A minibinder against a DUF2141 domain-containing protein

The target is a DUF2141 domain-containing protein from Pseudomonas sp. TTU2014-080ASC.

Target sequence: MGRQSYAGDVLVTVEGIQATATLYGALVNSTSGDWAQPALQVSRNEGETLHFADVPAGEYAIQVFQDLNGNAELDQSRRGVPLEPVGFSGNPSLFNGKPSADKARFEHGSADTQVSIRLRQPKKRN

Starting binder sequence: PDYDAILADIFGKMGNYRYAKRLLRRVVREARKSPRAERSLKRALRRAFKKNPKARFMYFNVLLDQ

Computed backbone of the complex, before any changes:
């Protein structure tokens, strides 16, 4: 089989969903080590999976959140972080908040890649 | 403020992602000073995200960085 520009997909299974709501995911390059770059692809689904099609071989990171309100709510009602359930590829520790993108790095070759991501509830702040 | 115009300008600058994100952070912070402004911003954000789904993640990153 030739090496003609055919790229595999990145298929995400999201775990730890506690409420029915839309999933949103962003695929980014992980080379900068942060999330300060535009997403290469975004994906959404009403279920438990996300799909990024035709991803060239490389190193990436994925950021996922669940939109519980179905809109861009700025909800700060409880003095905590008004954030949706979130998850990151590689399932890094979220003890200290959002991990750097390099902590979420994974490799993707020319074939399909399966990624399992566990949602976490947002951290509270007083 | 005309949040549709402000957001269109910010999200049109996403080639300089850090700069655009900083502008968005300021707009969000200022809008939170008034319930009316915050509601107006939320409506404009919903409209902007329909046109530019990638902007949703810039906004989410602004929230997470707090």
């Amino acid at each position: 089989m030739g090496r003609q520009s055919y790229a595999g997909d990145v298929l995400v299974t999201v775990e730890g969903i506690q409420a029915t709501a839309t999933l949103y995911g962003a695929l980014v390059n992980s080379t900068s080590g942060d999330w300060a770059q535009p997403a290469l692809q975004v994906s959404r689904n009403e279920g438990e999976t996300l799909h990024f099609a035709d991803v060239p071989a490389g190193e990436y990171a994925i950021q996922v959140f669940q939109d519980l309100n179905g809109n861009a709510e700025l909800d700060q009602s409880r003095r905590g972080v008004p954030l949706e359930p979130v998850g990151f590829s590689g399932n890094p520790s979220l003890f200290n908040g959002k991990p750097s993108a390099d902590k979420a790095r994974f490799e993707h070759g020319s074939a399909d890649t399966q990624v399992s991501i566990r949602l976490r509830q947002p951290k509270k702040r007083n | 403020p005309d949040y549709d115009a402000i957001l269109a300008d910010i999200f049109g600058k996403m080639g300089n992602y850090r700069y655009a994100k900083r502008l968005l952070r300021r707009v969000v912070r200022e809008a939170r000073k008034s319930p009316r402004a915050e509601r107006s911003l939320k409506r404009a954000l919903r409209r902007a995200f329909k046109k530019n789904p990638k902007a949703r993640f810039m906004y989410f990153n602004v929230l997470l960085d707090q």

All structures and binding outcomes here are computed predictions, with no measurements behind them.

Step 1. The starting design is the first template, the best design so far, against which each variant is judged. K42L replaces a lysine in binder helix 3 that rests against target E73 and forms a salt bridge with it. The K42L form is predicted to grip the target far less tightly. It has no reliable pose. Leucine cannot pair with a carboxylate, so the lost charge is a likely cause.

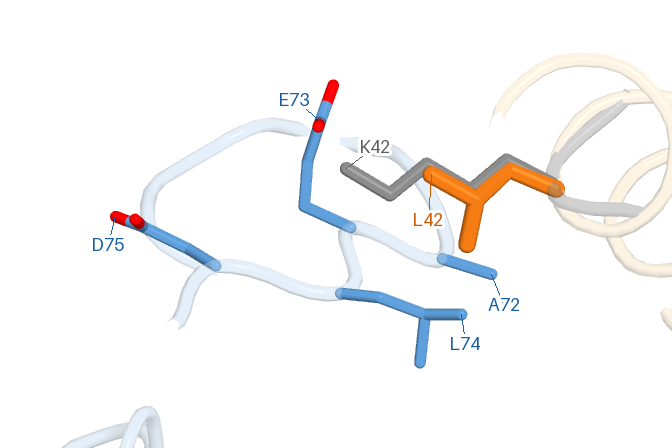
K42L on the template's pose near target A72, E73 and L74, with the old side chain gray, the new one orange and target residues blue. Only one of the repeated predictions is pictured each time, with dashes for its possible hydrogen bonds; only those that persist from model to model count as bonds in the text.

Step 2. R32Y+E38Q+L41Y changes R32 in helix 2, which grazes target Q76, and two helix 3 residues without steady target contacts. Predicted binding after these swaps is much worse than that of the template. The binder's placement becomes uncertain. Little direct contact is at stake, so the bulky tyrosines may disturb how the helices fit together.

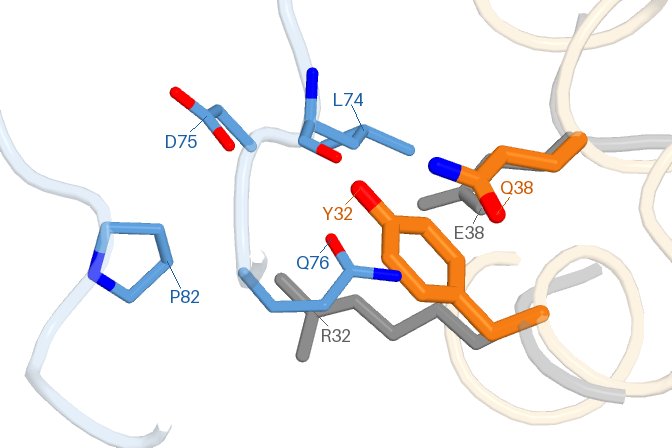
R32Y and E38Q on the template's pose near target L74, D75 and Q76.

Step 3. P1Q+K21M+M58L alters the N-terminus, helix 2 and helix 4. K21 lies near the like-charged target K98, while P1 and M58 make no lasting contact. In the model, the combination appears to compromise binding. M21 meets target A36, binder L64 gains target P82, and Q1 and L58 stay off the target. These contacts do not explain the decline.

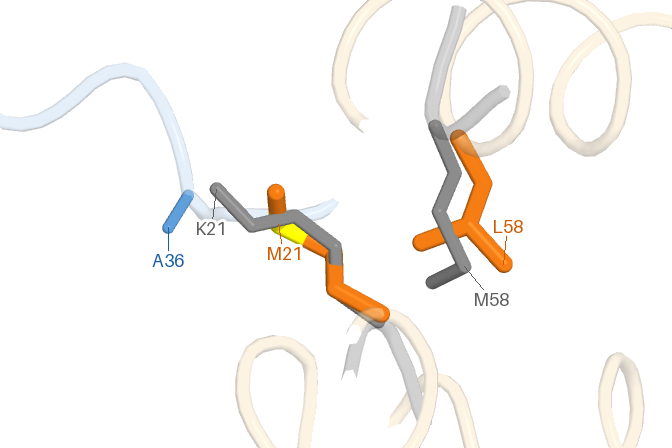
K21M and M58L, shown with target A36.

Step 4. A8R+N52L+M58L changes helix 1, the loop before helix 4, and helix 4 itself, all at positions without steady target contacts. The set is predicted to be strongly affinity-reducing. No dependable pose emerges. The cause may lie within the binder: asparagine often caps the start of a helix, which leucine cannot do.

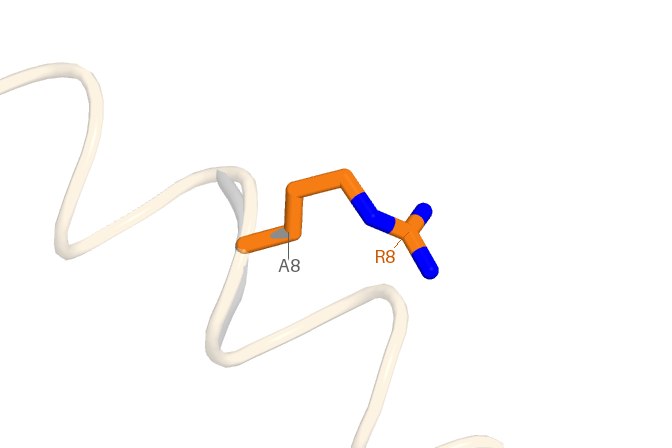
A8R on the template's pose, with no target residue close enough to draw.

Step 5. F60H+L64M modifies helix 4, where F60 lies against target Q63, F65 and V86, and L64 against target K98. The variant's predicted affinity is lower than the template's. H60 keeps only target F65, while M64 touches target V86 and K98. Binder R32 gains a hydrogen bond to target Q76, and binder K21 no longer sits near target K98. The smaller, more polar histidine may cover the nonpolar strand residues less well.

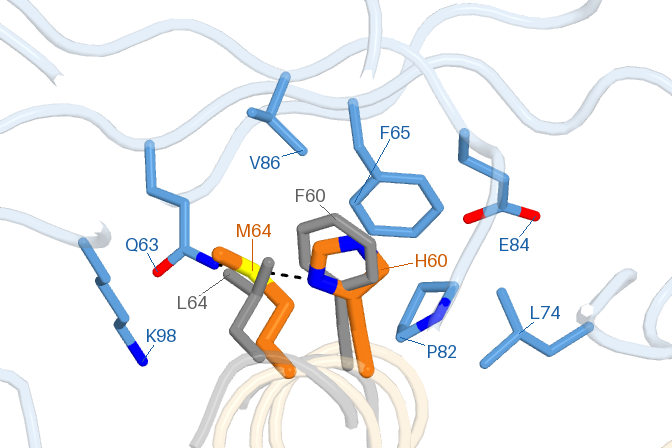
F60H and L64M among target Q63, F65, V86 and K98.

Step 6. R56Q+F57L changes neighbors in helix 4. R56 lies along target Y24 and F65 and forms a salt bridge with target D67; F57 covers target Y24, G25, A26, V42, Q63 and F65. The variant's affinity is estimated to be far below the template's. Its pose is unresolved. Losing the charge pair, the broad aromatic contact or both could be responsible.

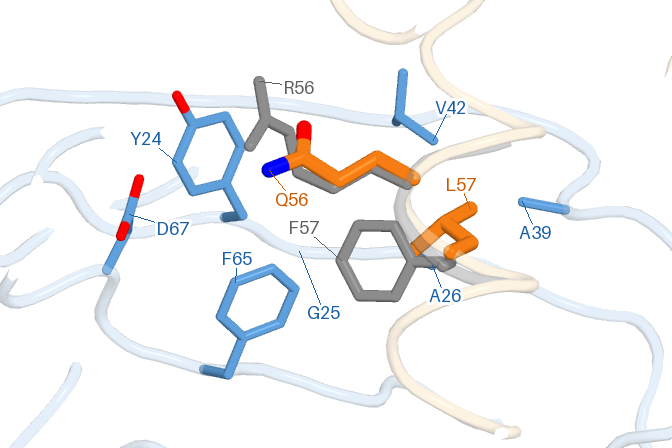
R56Q and F57L on the template's pose near target Y24, A26, V42, F65 and D67.

Step 7. R56L+Y59M+L64K again replaces the arginine paired with target D67, along with Y59, which skims target A72, E73 and L74, and L64, which touches target K98. This form is predicted to hold the target much less tightly. The model cannot place it with confidence. Leucine forfeits the salt bridge, and K64 would bring a positive charge toward target K98; either may contribute.

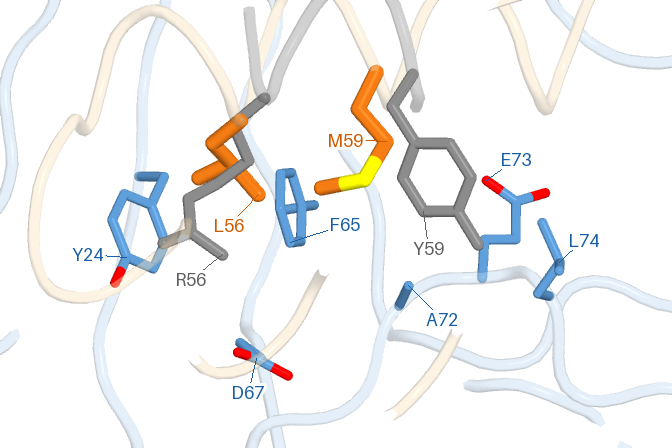
R56L and Y59M near target Y24, F65, D67 and L74.

Step 8. Y59F+N61Q removes the hydroxyl from Y59, at the edge of the target's A72 to L74 stretch, and lengthens N61, which hydrogen-bonds to target Q63 and K98. Modelled binding after the pair is far worse than the template's. No convincing pose is found. Glutamine keeps the amide but may hold it too far out, although Y59F could also matter.

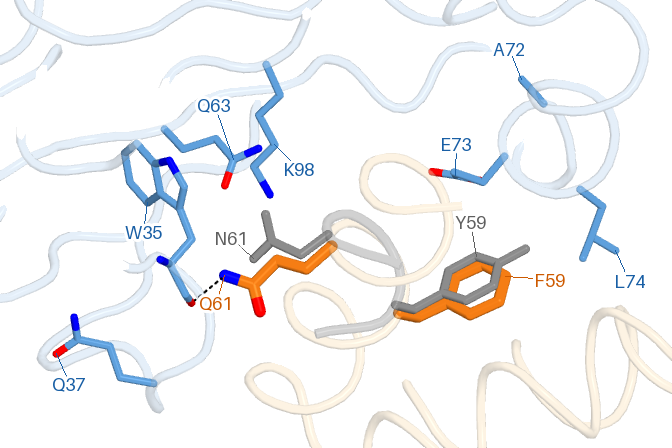
Y59F and N61Q near target Q63, E73, L74 and K98.

Step 9. K54F+N61Y+L63M falls entirely in helix 4. K54 hydrogen-bonds to the backbone of target A39 and touches target V42, N61 bonds to target Q63 and K98, and L63 rests on target L83. The swaps appear to compromise predicted binding severely. The binding mode is uncertain. Large rings in place of two polar side chains probably fit these hydrogen-bonding sites poorly.

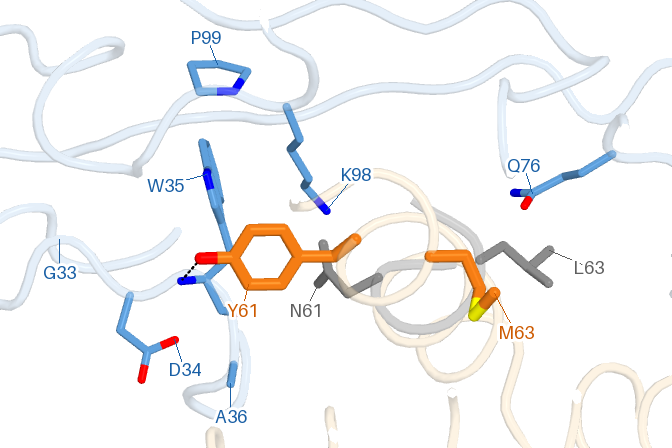
N61Y and L63M, shown with target W35, A36, Q76 and K98.

Step 10. F60H alone replaces the ring that lies on target Q63, F65 and V86. The swap is predicted to be affinity-reducing. It yields no trustworthy pose. In this template, histidine seems a poorer match than phenylalanine for that largely nonpolar patch, consistent with step 5.

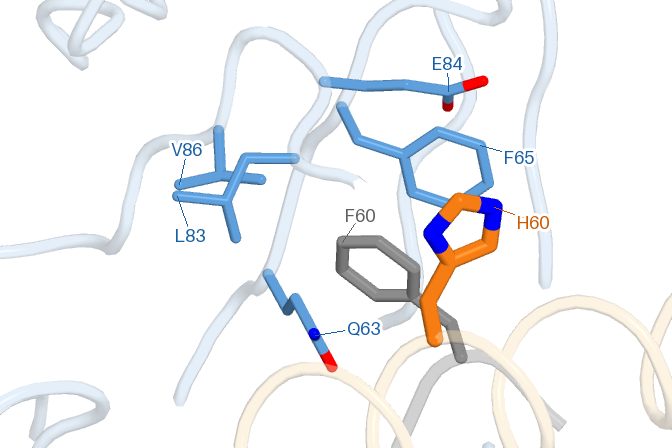
F60H near target Q63, F65, E84 and V86.

Step 11. E38R+F60L+N61D reverses a helix 3 charge that has no steady target partner, removes the ring on target Q63, F65 and V86, and replaces the amide bonded to target Q63 and K98. The variant's computed affinity is lower than the template's. Its placement is unclear. Aspartate could pair with a lysine but lacks asparagine's hydrogen-bond donor, and leucine may cover less of the patch.

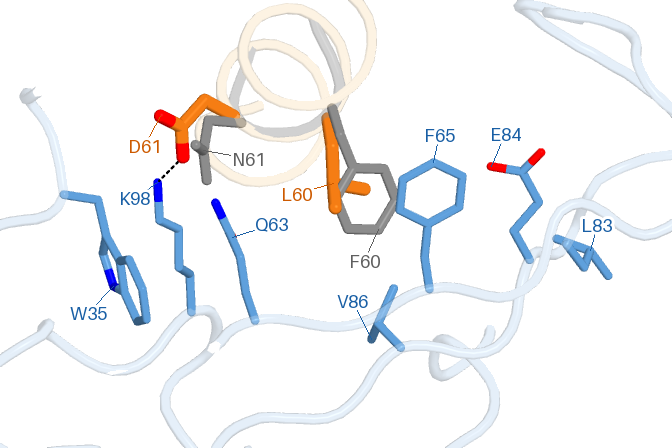
F60L and N61D near target Q63, F65, V86 and K98.

Step 12. K54Q+F60H changes the lysine that contacts target V42 and the backbone of target A39, together with the phenylalanine on target Q63, F65 and V86. Affinity is estimated to be higher than the template's, and this variant becomes the template. Q54 keeps the backbone hydrogen bond and settles against target P38 and A39, while H60 touches target F65. Since F60H alone fares worse, K54Q makes the difference when histidine is present. A neutral amide may sit against this uncharged loop more easily than lysine.

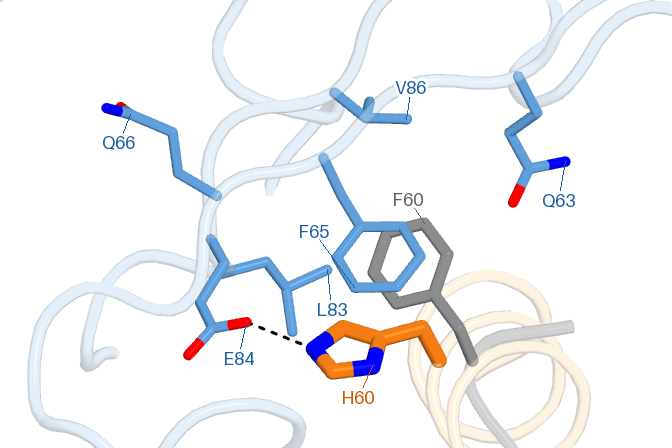
F60H beside target Q63, F65, E84 and V86.

Step 13. In the new template, K42R+P53A+L64M alters K42, now against target A72; P53, which begins helix 4 and brushes target V42; and L64, now on target V86, K98 and P122. This form is predicted to grip the target less tightly. R42 stays on target A72, A53 meets target V42, and M64 trades target P122 for F88. Binder R56 adds a salt bridge to target E84. The contacts give no clear reason for the loss, though proline may help stiffen the start of the helix.

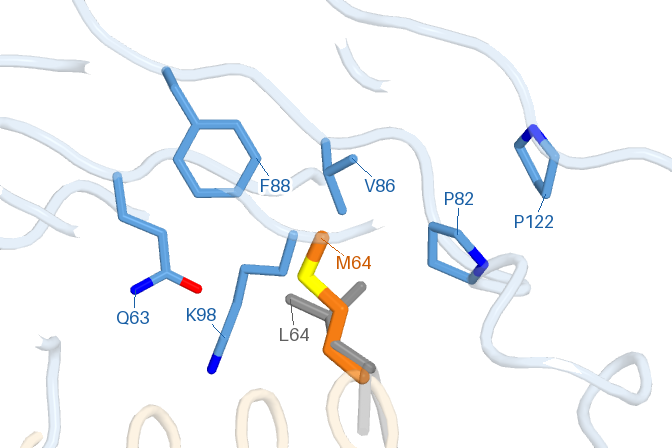
L64M near target V86, F88, K98 and P122.

Step 14. L63G removes a helix 4 side chain that only lightly touches target E73, S77 and L83. Predicted binding is far worse than that of the template. The pose is no longer well defined. Such slight contacts hardly account for this, so glycine may instead loosen the end of the helix or leave a gap in the binder's own packing.

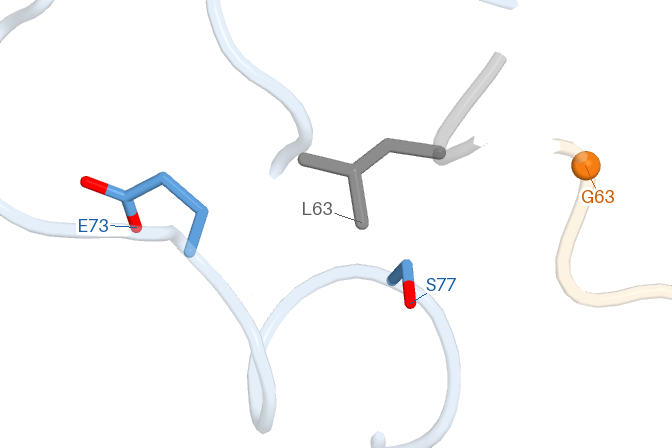
L63G on the template's pose near target E73 and S77.

Step 15. K21R+A31G+N61D changes K21, near target K98; A31, a helix 2 residue without steady target contact; and N61, bonded to target Q63 and K98. The set appears to compromise computed binding heavily. No reliable pose results. Arginine retains the like-charge pairing, glycine may weaken helix 2, and aspartate again removes a donor, but their effects cannot be separated.

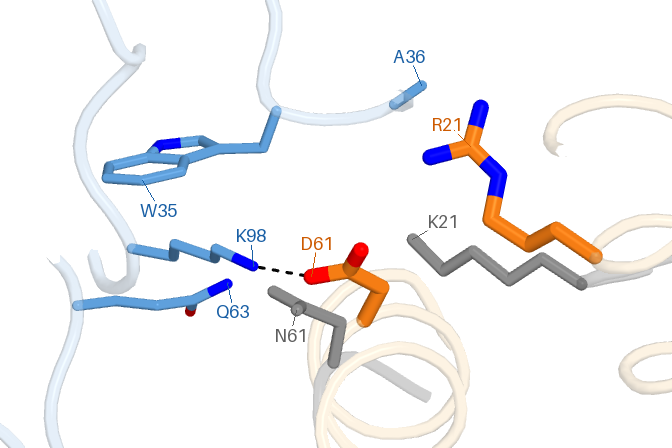
K21R and N61D near target W35, A36, Q63 and K98.

Step 16. K42R+F57V+L64M replaces K42 on target A72, F57 on target A26, Q63 and F65, and L64 on target V86, K98 and P122. The combination is predicted to be affinity-enhancing and becomes the template. R42 forms a salt bridge with target E73, bonds to the backbone of target N71, and touches target A72 and L74. V57 sits on target A26 and V42, and M64 keeps target P122. The backbones of binder F49 and K50 now bond to target R44, binder R32 reaches target D75, and binder K21 leaves target K98. Step 13 shares K42R and L64M, so the difference lies in adding V57, keeping P53, or both. The compact valine may let the binder settle differently against the strands.

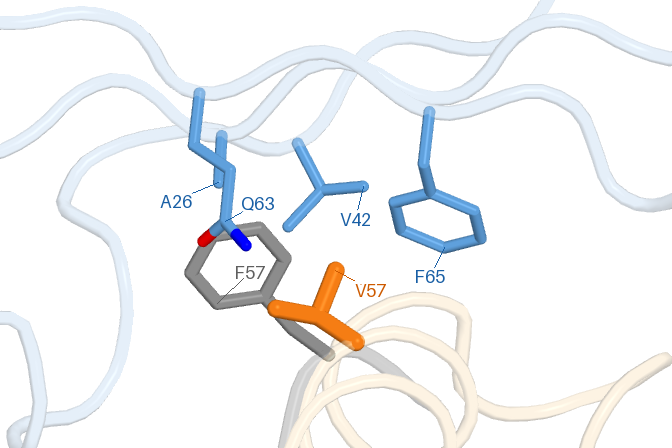
F57V among target A26, V42, Q63 and F65.

Step 17. K13N removes a positive charge from helix 1, at a position with no steady target contact. The variant's predicted affinity is higher than the template's, and it is carried forward. N13 also stays off the target. Binder N61 gains a hydrogen bond to the backbone of target W35 and binder D65 meets target K98, while binder R32 loses its packing against target D75. The effect seems indirect, and the contacts do not establish its cause.

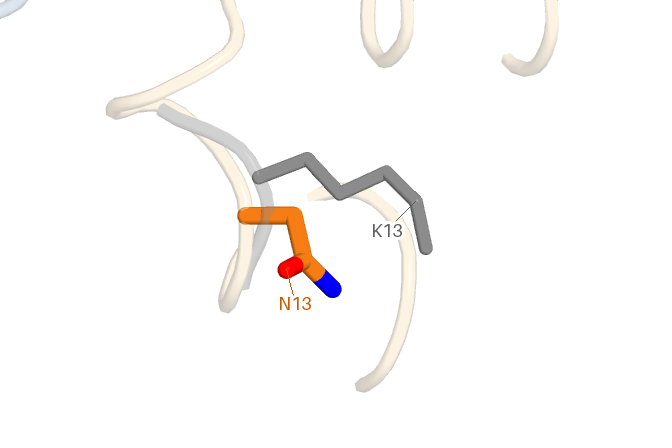
K13N, with no target residue close enough to draw.

Step 18. K50A+Q54Y+R56Q changes K50 in helix 3, whose backbone bonds to target R44; Q54, which touches target A39 and V42 and bonds to the A39 backbone; and R56, which lies on target Y24 and F65 and pairs with target D67 and E84. Affinity is estimated to be far lower than the template's. A50 preserves the backbone bond. Y54 touches target A39, Q41 and V42 but loses the hydrogen bond. Q56 stays on target Y24 and F65 and bonds to Y24, but forms no salt bridge. The lost polar interactions probably outweigh the new contacts.

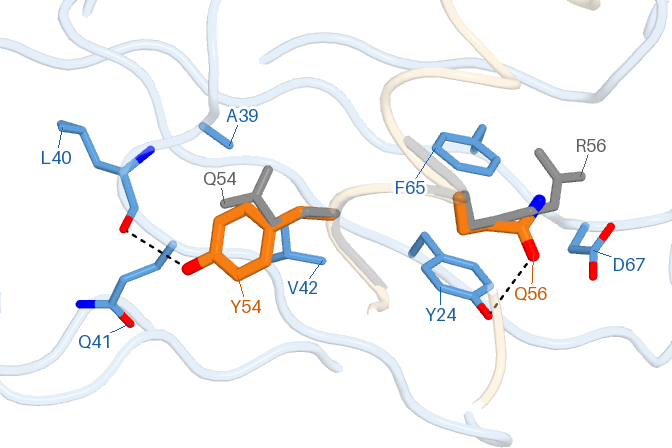
Q54Y and R56Q near target Y24, A39, V42, F65 and D67.

The best design is that of step 17, carrying K13N+K42R+K54Q+F57V+F60H+L64M. It is predicted to bind far better than the starting design, and its interface is modelled with confidence.

Final binder sequence: PDYDAILADIFGNMGNYRYAKRLLRRVVREARKSPRAERSLRRALRRAFKKNPQARVMYHNVLMDQ

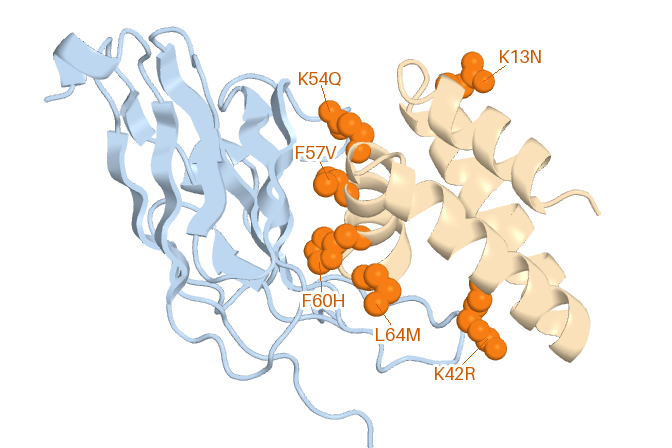
The final complex, with the target pale blue, the binder pale orange and side chains that differ from the start as orange spheres.

The predictions favor a binder whose helix 4 lies across the target's strands and combines nonpolar packing with well-placed polar groups. Position 56 favors arginine, which rests on target Y24 and F65 while pairing with target D67 and E84. Position 61 favors asparagine, bonded to target Q63, K98 and the W35 backbone. Every variant replacing either residue fares worse, although always alongside other swaps. Position 54 suits a neutral amide that reaches the backbone of target A39. V57 covers target A26, V42 and F65, and H60 touches target F65 and bonds to target E84, but both succeed only in combination with other swaps.

Around this center, binder V28, R32, E38, L41 and R42 gather on target L74, and position 42 favors a long, positive side chain beside this acidic loop. The backbones of binder F49 and K50 hold target R44, and binder Y17 rests on target A36 and Q37. Binder residues 63 to 66 engage target S77, L83 and K98, largely through backbone hydrogen bonds. The predictions argue most directly against leucine at 42, glycine at 63, and histidine at 60 in an otherwise unchanged starting design. With less certainty, they also disfavor losing the charge at 56, replacing the asparagine at 61, and placing an aromatic ring at 54.